# Reading a Nanobody Interface on a DUF3572 Family Protein

An isoleucine on a target helix, with alanines, a leucine and an arginine close by, gave this site its character: a greasy surface with charge at its edges. The target was a DUF3572 family protein from *Lichenibacterium*, and the binder was a nanobody. Every structure and every verdict below was computed: a structure prediction model's interface score, not an assay, decided how each variant fared.

Target sequence: MTNSHHGHTRRTSPGVDPDLLAIQALTFIASNPEHAERFLALSGLGPGDLRGAAADPAFLLGVMDYLVADEPLLLLFAADAGLAPEAVVAAHDRLSRR

Starting binder sequence: EVQLVESGGGLVQPGGSLRLSCAASGGTSSLNVVGWFRQAPGKEREFVAAIETDLGFTAYADSVKGRFTISADNSKNTAYLQMNSLKPEDTAVYYCAKDRSYTDYDWGQGTLVTVSS

Modelled complex:
């Protein structure tokens, strides 16, 4: 199949899919013991609860809320992802508007 | 470079079920997120579901929550999308995507799902 596209939309941008980024952000938090412990304590969840909770879109939006509200964590995630912090915030905003 | 092969699309009646597969091969992967997206004629591509295959985190679009289930078999490098209670509005080409990094994805060629009487 030839991939032929025709468009002048400003939405053919490369970049961050907010739904995929949200799950990547959760993975980033869960992979660092200090970040994971703090997130679980504030969420009232145990470590075994994360997988079930993540299936809920509202929970994943909440992960992004948590991330963007914690500036040091936001900066660490953005650096790890190779993104400007503003791009992470923009993705969160797009996710929250749905 | 990762090659993705989708399969399992077809024609199904409303209320029916289909299971899509996304088999991944080749390339390097530092992240293990596989997503499903769909695009109906004349519409923008939209997110359907994703799974992070190491820790098992999943995400679903509101429109499919409770009807679709994403899963993975790491031994086969394959992700699955079980689609139940299908509706005509689920008609679309379904694309599988795998992250290479936070901002780059490999995409499959797509598999057509048609839900019609």
């Amino acid at each position: 199949m030839t991939n032929s596209h025709h468009g002048h939309t400003r939405r053919t941008s490369p970049g961050v899919d907010p739904d995929l980024l949200a799950i990547q952000a959760l993975t980033f938090i869960a992979s660092n013991p200090e970040h994971a412990e703090r997130f679980l304590a504030l969420s009232g969840l145990g470590p075994g609860d994360l997988r079930g909770a993540a299936a809920d879109p509202a929970f994943l939006l909440g992960v992004m809320d948590y991330l963007v509200a914690d500036e040091p964590l936001l900066l660490l995630f953005a650096a790890d992802a190779g993104l400007a912090p503003e791009a992470v915030v923009a993705a969160h905003d797009r996710l929250s508007r749905r | 470079e990762v090659q993705l092969v989708e399969s399992g699309g077809g024609l199904v009646q409303p209320g029916g079920s289909l299971r899509l597969s996304c088999a991944a091969s080749g390339g390097t992967s530092s992240l293990n997120v596989v997503g499903w997206f769909r695009q109906a004629p004349g519409k923008e591509r939209e997110f359907v579901a994703a799974i992070e295959t190491d820790l098992g985190f999943t995400a679903y679009a509101d429109s499919v929550k409770g009807r679709f289930t994403i899963s993975a078999d790491n031994s086969k490098n394959t992700a699955y999308l079980q689609m139940n209670s299908l509706k005509p509005e689920d008609t679309a080409v379904y694309y599988c995507a795998k992250d290479r990094s936070y901002t780059d994805y490999d995409w499959g060629q797509g598999t057509l799902v048609t839900v019609s009487s």

Residues are counted straight along each chain, not by an antibody scheme. The isoleucine is I23 of the target. In the starting model the binder's F57, in CDR2, packed on it and on L26, T27, A30, L50, R51 and A54. From CDR3, Y102 reached Q24, F77, D80 and A81, while Y105 packed on L20. Each variant was compared with the template, the best design so far.

## S30N/L31R/T53W/T103D

S30N/L31R/T53W/T103D is worth a look, because it was predicted to improve binding to the target, and it became the new template. The first two substitutions sit in CDR1, T53W in CDR2 and T103D in CDR3. Position 103 had packed on the target's L83; as aspartate it packed on V16 too. R31 only grazed Q24, as L31 had, and N30 and W53 made no steady contact. The pose also shifted, and Y102 added L21. With four substitutions made together, the gain can't be assigned to any one.

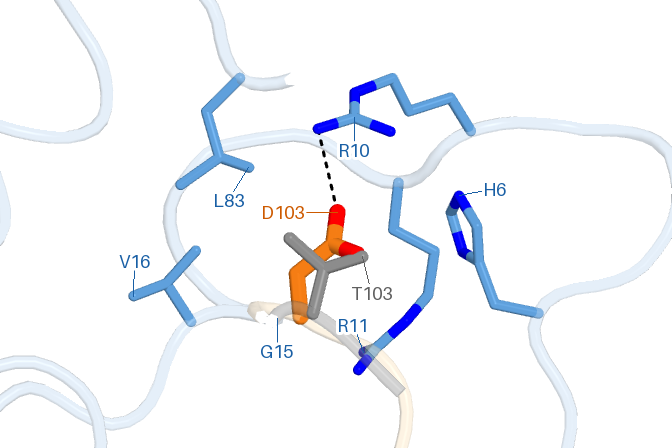
T103D, with the old side chain in gray, the new one in orange and target residues, including V16, L83 and R10, in blue. Dashes in these pictures mark polar contacts in a single prediction; the text counts only contacts that most of the models share.

## D54G

Predicted engagement of the target by the D54G variant persisted essentially unchanged, so the template stayed. Neither D54 nor G54, in CDR2, held a steady target contact. The pose shifted: L55 gained A30 and D103 gained G15, while K65 lost P57. These small exchanges may simply have offset one another.

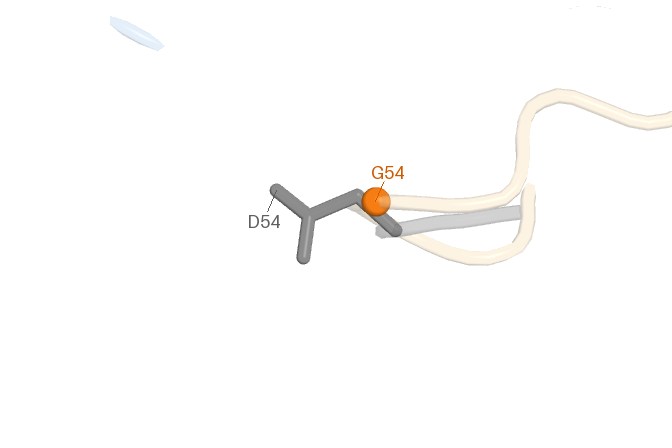
D54G, with no target residue close enough to be drawn.

## G56A/D99G/Y102R/D106T

Basically, G56A/D99G/Y102R/D106T pushed predicted binding sharply downward, and the template was kept. The model no longer placed the binder with confidence, so there were no new contacts to read. In the template, CDR3 had supplied a hydrogen bond from D99 to Q24, and Y102 had packed on L21, Q24, F77, A81 and L83 while hydrogen bonding to D80. Arginine has no aromatic ring, and glycine has no side chain to replace D99's, so both losses plausibly hurt. G56, in CDR2, had only brushed R51, and D106 had no steady contact. The blame can't be divided among the four.

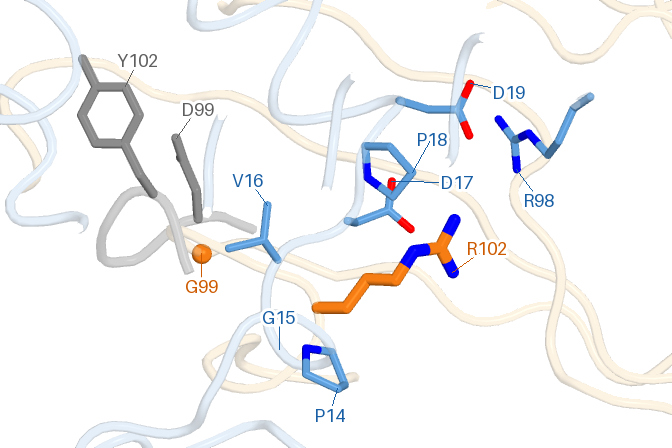
Y102R and D99G laid onto the earlier design's pose, with target residues including V16, D17, D19 and R98.

## G56K

G56K likely made the binder, relative to the template, a looser one by prediction, and it was set aside. Glycine had just touched the target's R51; lysine packed on it. Both side chains are positively charged, a plausible cost, though any added side chain here might have been unwelcome. This variant alone couldn't tell those explanations apart.

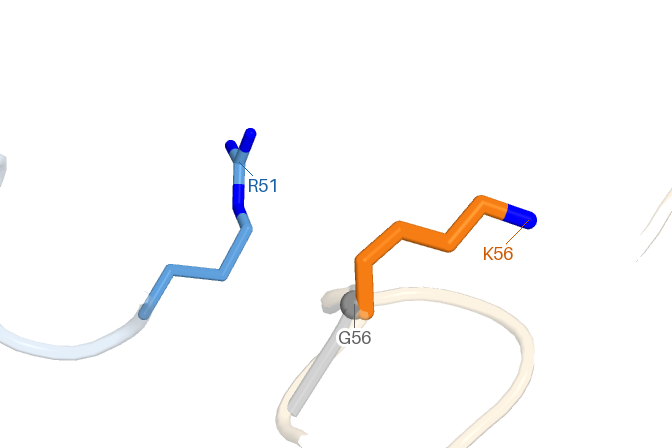
G56K beside the target's R51.

## V34A

V34A is worth a look, because it was predicted to improve binding to the target, and it was carried forward. Position 34, in CDR1, made no steady target contact before or after. The one recorded gain was elsewhere, where the framework residue Y60 now packed on A55. How a smaller side chain at 34 brought that about isn't clear from the contacts.

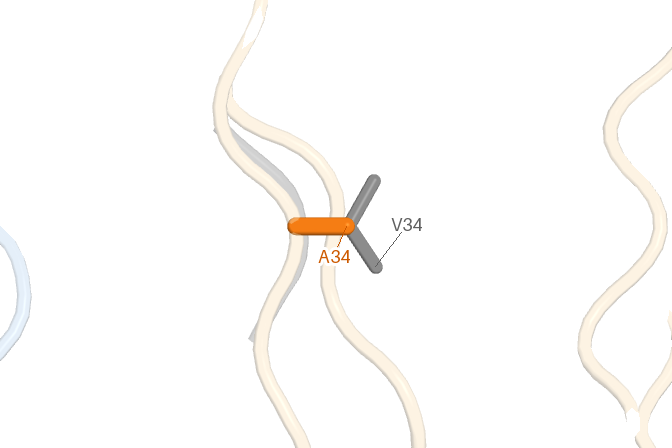
V34A, with no target residue close enough to be drawn.

## F57M

Predicted engagement of the target by the F57M variant waned severely, and the template stayed. This was a single substitution, so the effect belongs to position 57. F57 had packed on I23, L26, T27, A30, L50, R51 and A54, the broadest contact in the interface. Methionine is also greasy, but it lacks the aromatic ring, and the model lost confidence in the pose. Hydrophobicity alone was probably not enough here.

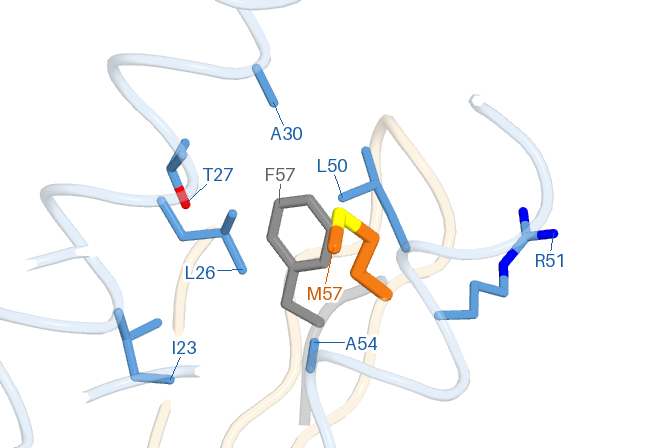
F57M among target residues I23, L26, T27, A30, L50, R51 and A54.

## V33T/G56K/D104E/Y105E

Basically, V33T/G56K/D104E/Y105E pushed predicted binding far downward, and none of it was kept. No trustworthy pose emerged. In the template, Y105 had packed on D17 and L20, and its side chain had hydrogen bonded to the backbone of D17. Glutamate gives up the ring and brings negative charge towards an aspartate, a likely penalty. G56K had already looked unfavorable alone, though less severely. V33 had made only light contacts with L20, I23 and Q24, and D104 none that were steady, so their shares remain unknown.

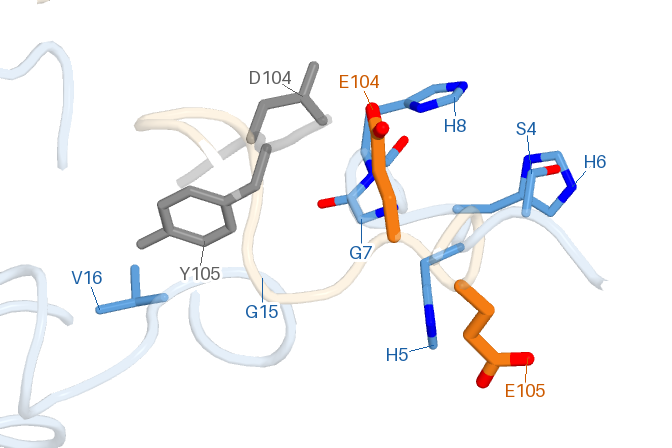
Y105E and D104E laid onto the earlier design's pose, with target residues including H5, H6, G15 and V16.

## L55K

L55K likely made the binder, relative to the template, a looser one by prediction, and the template stood. L55, in CDR2, had packed on T27 and A30, while its backbone hydrogen bonded to R51. That backbone bond survived the substitution, but the side chain now packed on S31 instead. Trading a greasy side chain for a charged one, and losing the contact with A30, probably explains the decline.

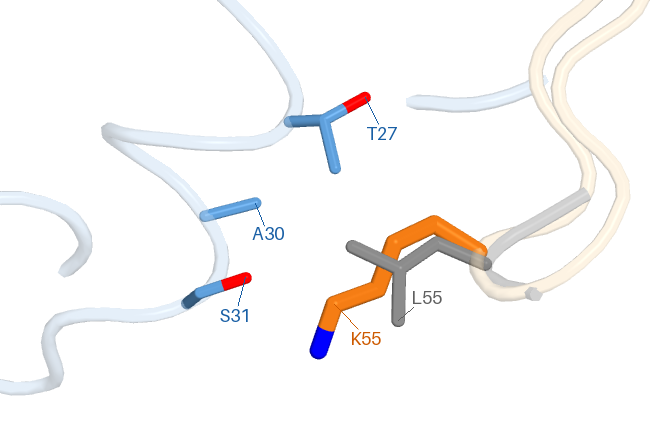
L55K near target residues T27, A30 and S31.

## D103F

D103F is worth a look, because it was predicted to impair binding to the target badly; the template was unchanged. Locally, the phenylalanine seemed to do well, keeping V16 and L83 and adding L21. Elsewhere, E52 lost I23, Y60 lost A55 and Y102 lost L83. The larger side chain may have disturbed its neighbors, so a gain in local contact didn't mean a better interface.

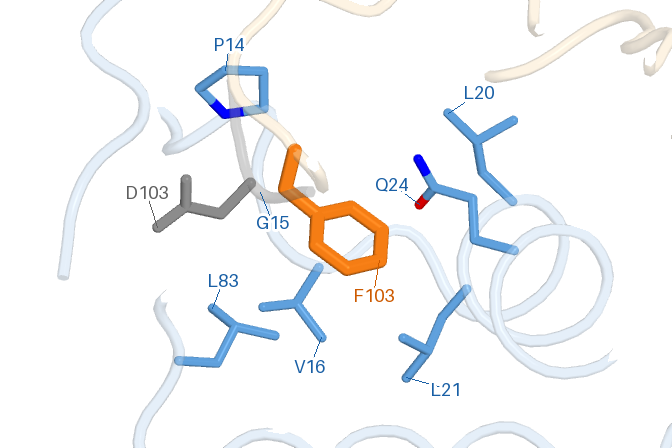
D103F near target residues including V16, L20, L21 and L83.

## Y105G

Predicted engagement of the target by the Y105G variant waned drastically, and the template held. Glycine removed both the packing on D17 and L20 and the side chain's hydrogen bond to D17's backbone. The pose shifted as well. R31 and R100 gained hydrogen bonds to the backbones of D80 and A81, but Y102 lost Q24 and F77, and Y60 lost A55. As a single substitution, this tied the loss to removing the tyrosine side chain; the new polar contacts evidently didn't compensate in the model.

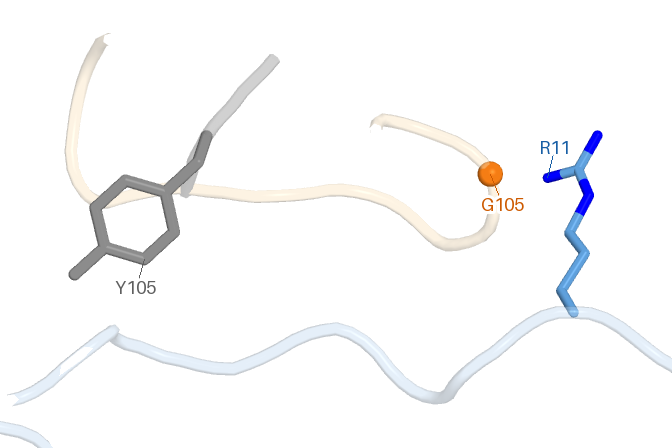
Y105G, with the old binder laid onto the new pose and the target's R11 shown.

## V33F/G35S/A50G/S101Y

Basically, V33F/G35S/A50G/S101Y pushed predicted binding steeply downward, and the template remained. All four positions had made only slight contacts: V33 with L20, I23 and Q24, G35 with L20, A50 with L20 and I23, and S101 with Q24. Three of the substitutions added bulk, which may not have fitted so close to the target. With no confident pose and four changes at once, that remains a guess.

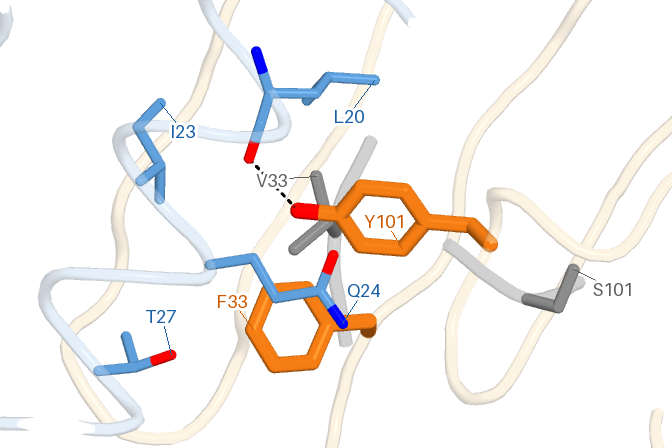
V33F and S101Y near target residues L20, I23, Q24 and T27.

## V33S/T58N/D103E/Y105D

V33S/T58N/D103E/Y105D likely made the binder, relative to the template, a much looser one by prediction, and it was dropped. The model found no reliable pose. Y105D again removed the tyrosine that had met D17 and L20, a loss that Y105G had shown to be damaging by itself in the model. T58, in CDR2, had contributed a backbone-to-backbone hydrogen bond with A55, and D103 had packed on V16 and L83. What T58N, D103E and V33S each did can't be separated.

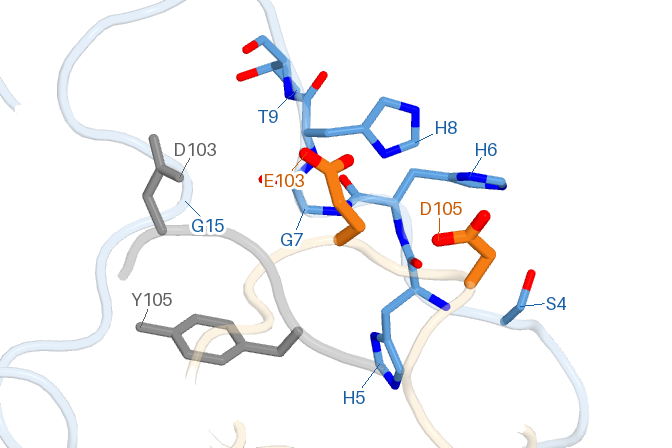
D103E and Y105D laid onto the earlier design's pose, with target residues including H5, H6, T9 and G15.

## I51V/F57P/Y102N/Y105I

I51V/F57P/Y102N/Y105I is worth a look, because it was predicted to impair binding to the target severely, leaving the template in place. Three aromatic residues disappeared together: F57 from the I23 surface, Y102 from L21, Q24, F77, A81 and L83, and Y105 from D17 and L20. Losing those rings is the likeliest reason the pose was no longer confident. I51V was a mild change at a residue that had barely met I23, but its effect wasn't isolated.

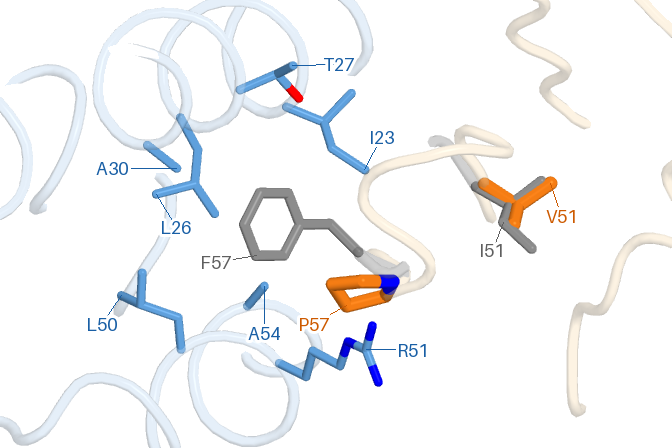
F57P and I51V laid onto the earlier design's pose, with target residues including I23, L26, A30, L50 and R51.

## D104N

Predicted engagement of the target by the D104N variant persisted nearly unchanged, so the template stayed. Position 104, in CDR3, had no steady target contact as aspartate or as asparagine. Its neighbor D103 gained a backbone-to-backbone hydrogen bond with G15, yet this brought no clear predicted benefit.

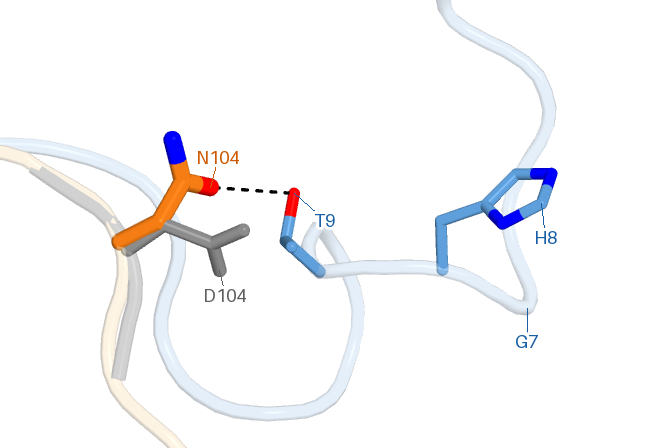
D104N near target residues G7, H8 and T9.

## T58S

Basically, T58S pushed predicted binding upward, and it became the new template. The backbone-to-backbone hydrogen bond with A55 was preserved, and A50 now packed on I23. Serine is smaller than threonine, which may have let CDR2 settle a little better, although the contacts only hint at this.

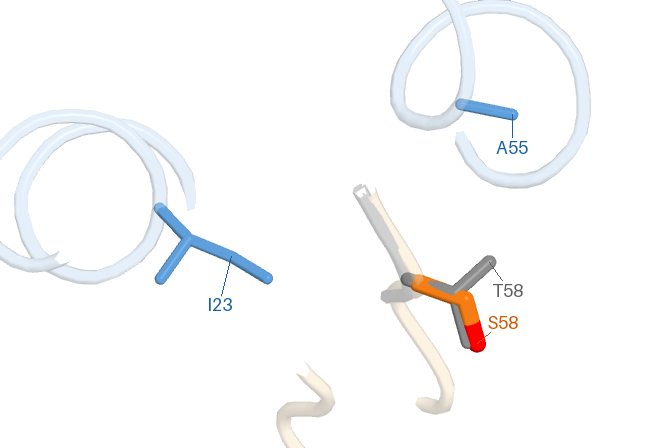
T58S near target residues I23 and A55.

## G56S

G56S likely made the binder, relative to the template, a looser one by prediction, and it was not kept. Serine packed on R51, and its backbone hydrogen bonded to the same residue, so contact grew while the prediction worsened. Serine is uncharged, so charge repulsion can't be the whole story at 56. Any side chain may be a burden here.

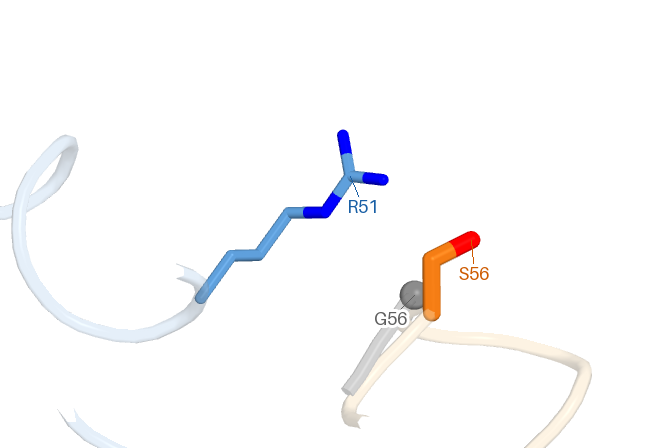
G56S beside the target's R51.

## R31G/F57I/S58T/D103T

R31G/F57I/S58T/D103T is worth a look, because it was predicted to impair binding to the target severely, and the template stood. F57 had packed on I23, L26, A30, L50, R51 and A54; isoleucine is greasy but has no ring, echoing F57M. S58T undid a substitution that had helped alone in the model, and D103T restored the starting residue. R31 had only grazed Q24. The joint loss can't be divided, and no confident pose was left to inspect.

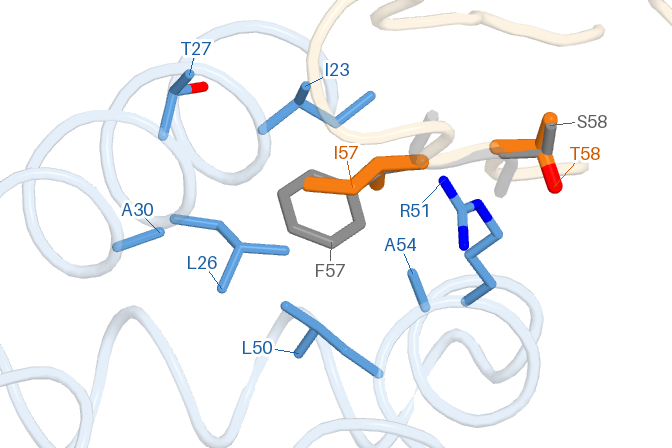
F57I and S58T among target residues including I23, A30, L50, R51 and A54.

## The best design

The best design was therefore the template with S30N/L31R/T53W/T103D, V34A and T58S, predicted to bind far better than the starting binder.

Final binder sequence: EVQLVESGGGLVQPGGSLRLSCAASGGTSNRNVAGWFRQAPGKEREFVAAIEWDLGFSAYADSVKGRFTISADNSKNTAYLQMNSLKPEDTAVYYCAKDRSYDDYDWGQGTLVTVSS

Its modelled interface was confident. D104 now formed a salt bridge with R10, though D104N had earlier seemed neutral. D62 lay near D56, a pairing of like charges that may be a remaining weakness.

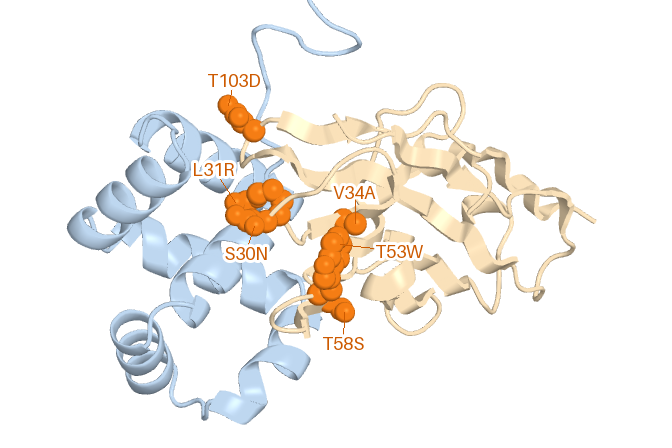
The whole final complex, with the target in pale blue, the binder in pale orange and side chains that differ from the start as orange spheres.

## What this target wants from a binder

The predictions favor an aromatic anchor at binder position 57, against I23, L26, A30, L50, R51 and A54. Methionine failed there alone, and isoleucine and proline failed in groups. They also favor tyrosine at 105, beside D17 and L20: glycine was damaging alone, and acids and isoleucine appeared only in failed combinations. Tyrosine at 102 looks valuable for its reach to F77, A81 and D80, but it was never tested alone.

Around these anchors, small differences mattered. Position 55 favored leucine over lysine against T27 and A30. Position 56 favored glycine, since both lysine and serine looked worse alone. Position 58 favored serine over threonine, with its backbone bond to A55 intact. At 103, aspartate beside V16 and L83 was clearly preferred to phenylalanine, while its advantage over threonine or glutamate rests on grouped changes. Positions 54 and 104 tolerated the single substitutions tried, and 33 remains unresolved.

The main things to avoid, then, are losing the rings at 57 and 105, putting charge at 55, and adding side chains at 56. More contact at one position is no guarantee of a better predicted interface: D103F and G56S both gained contacts and still fared worse.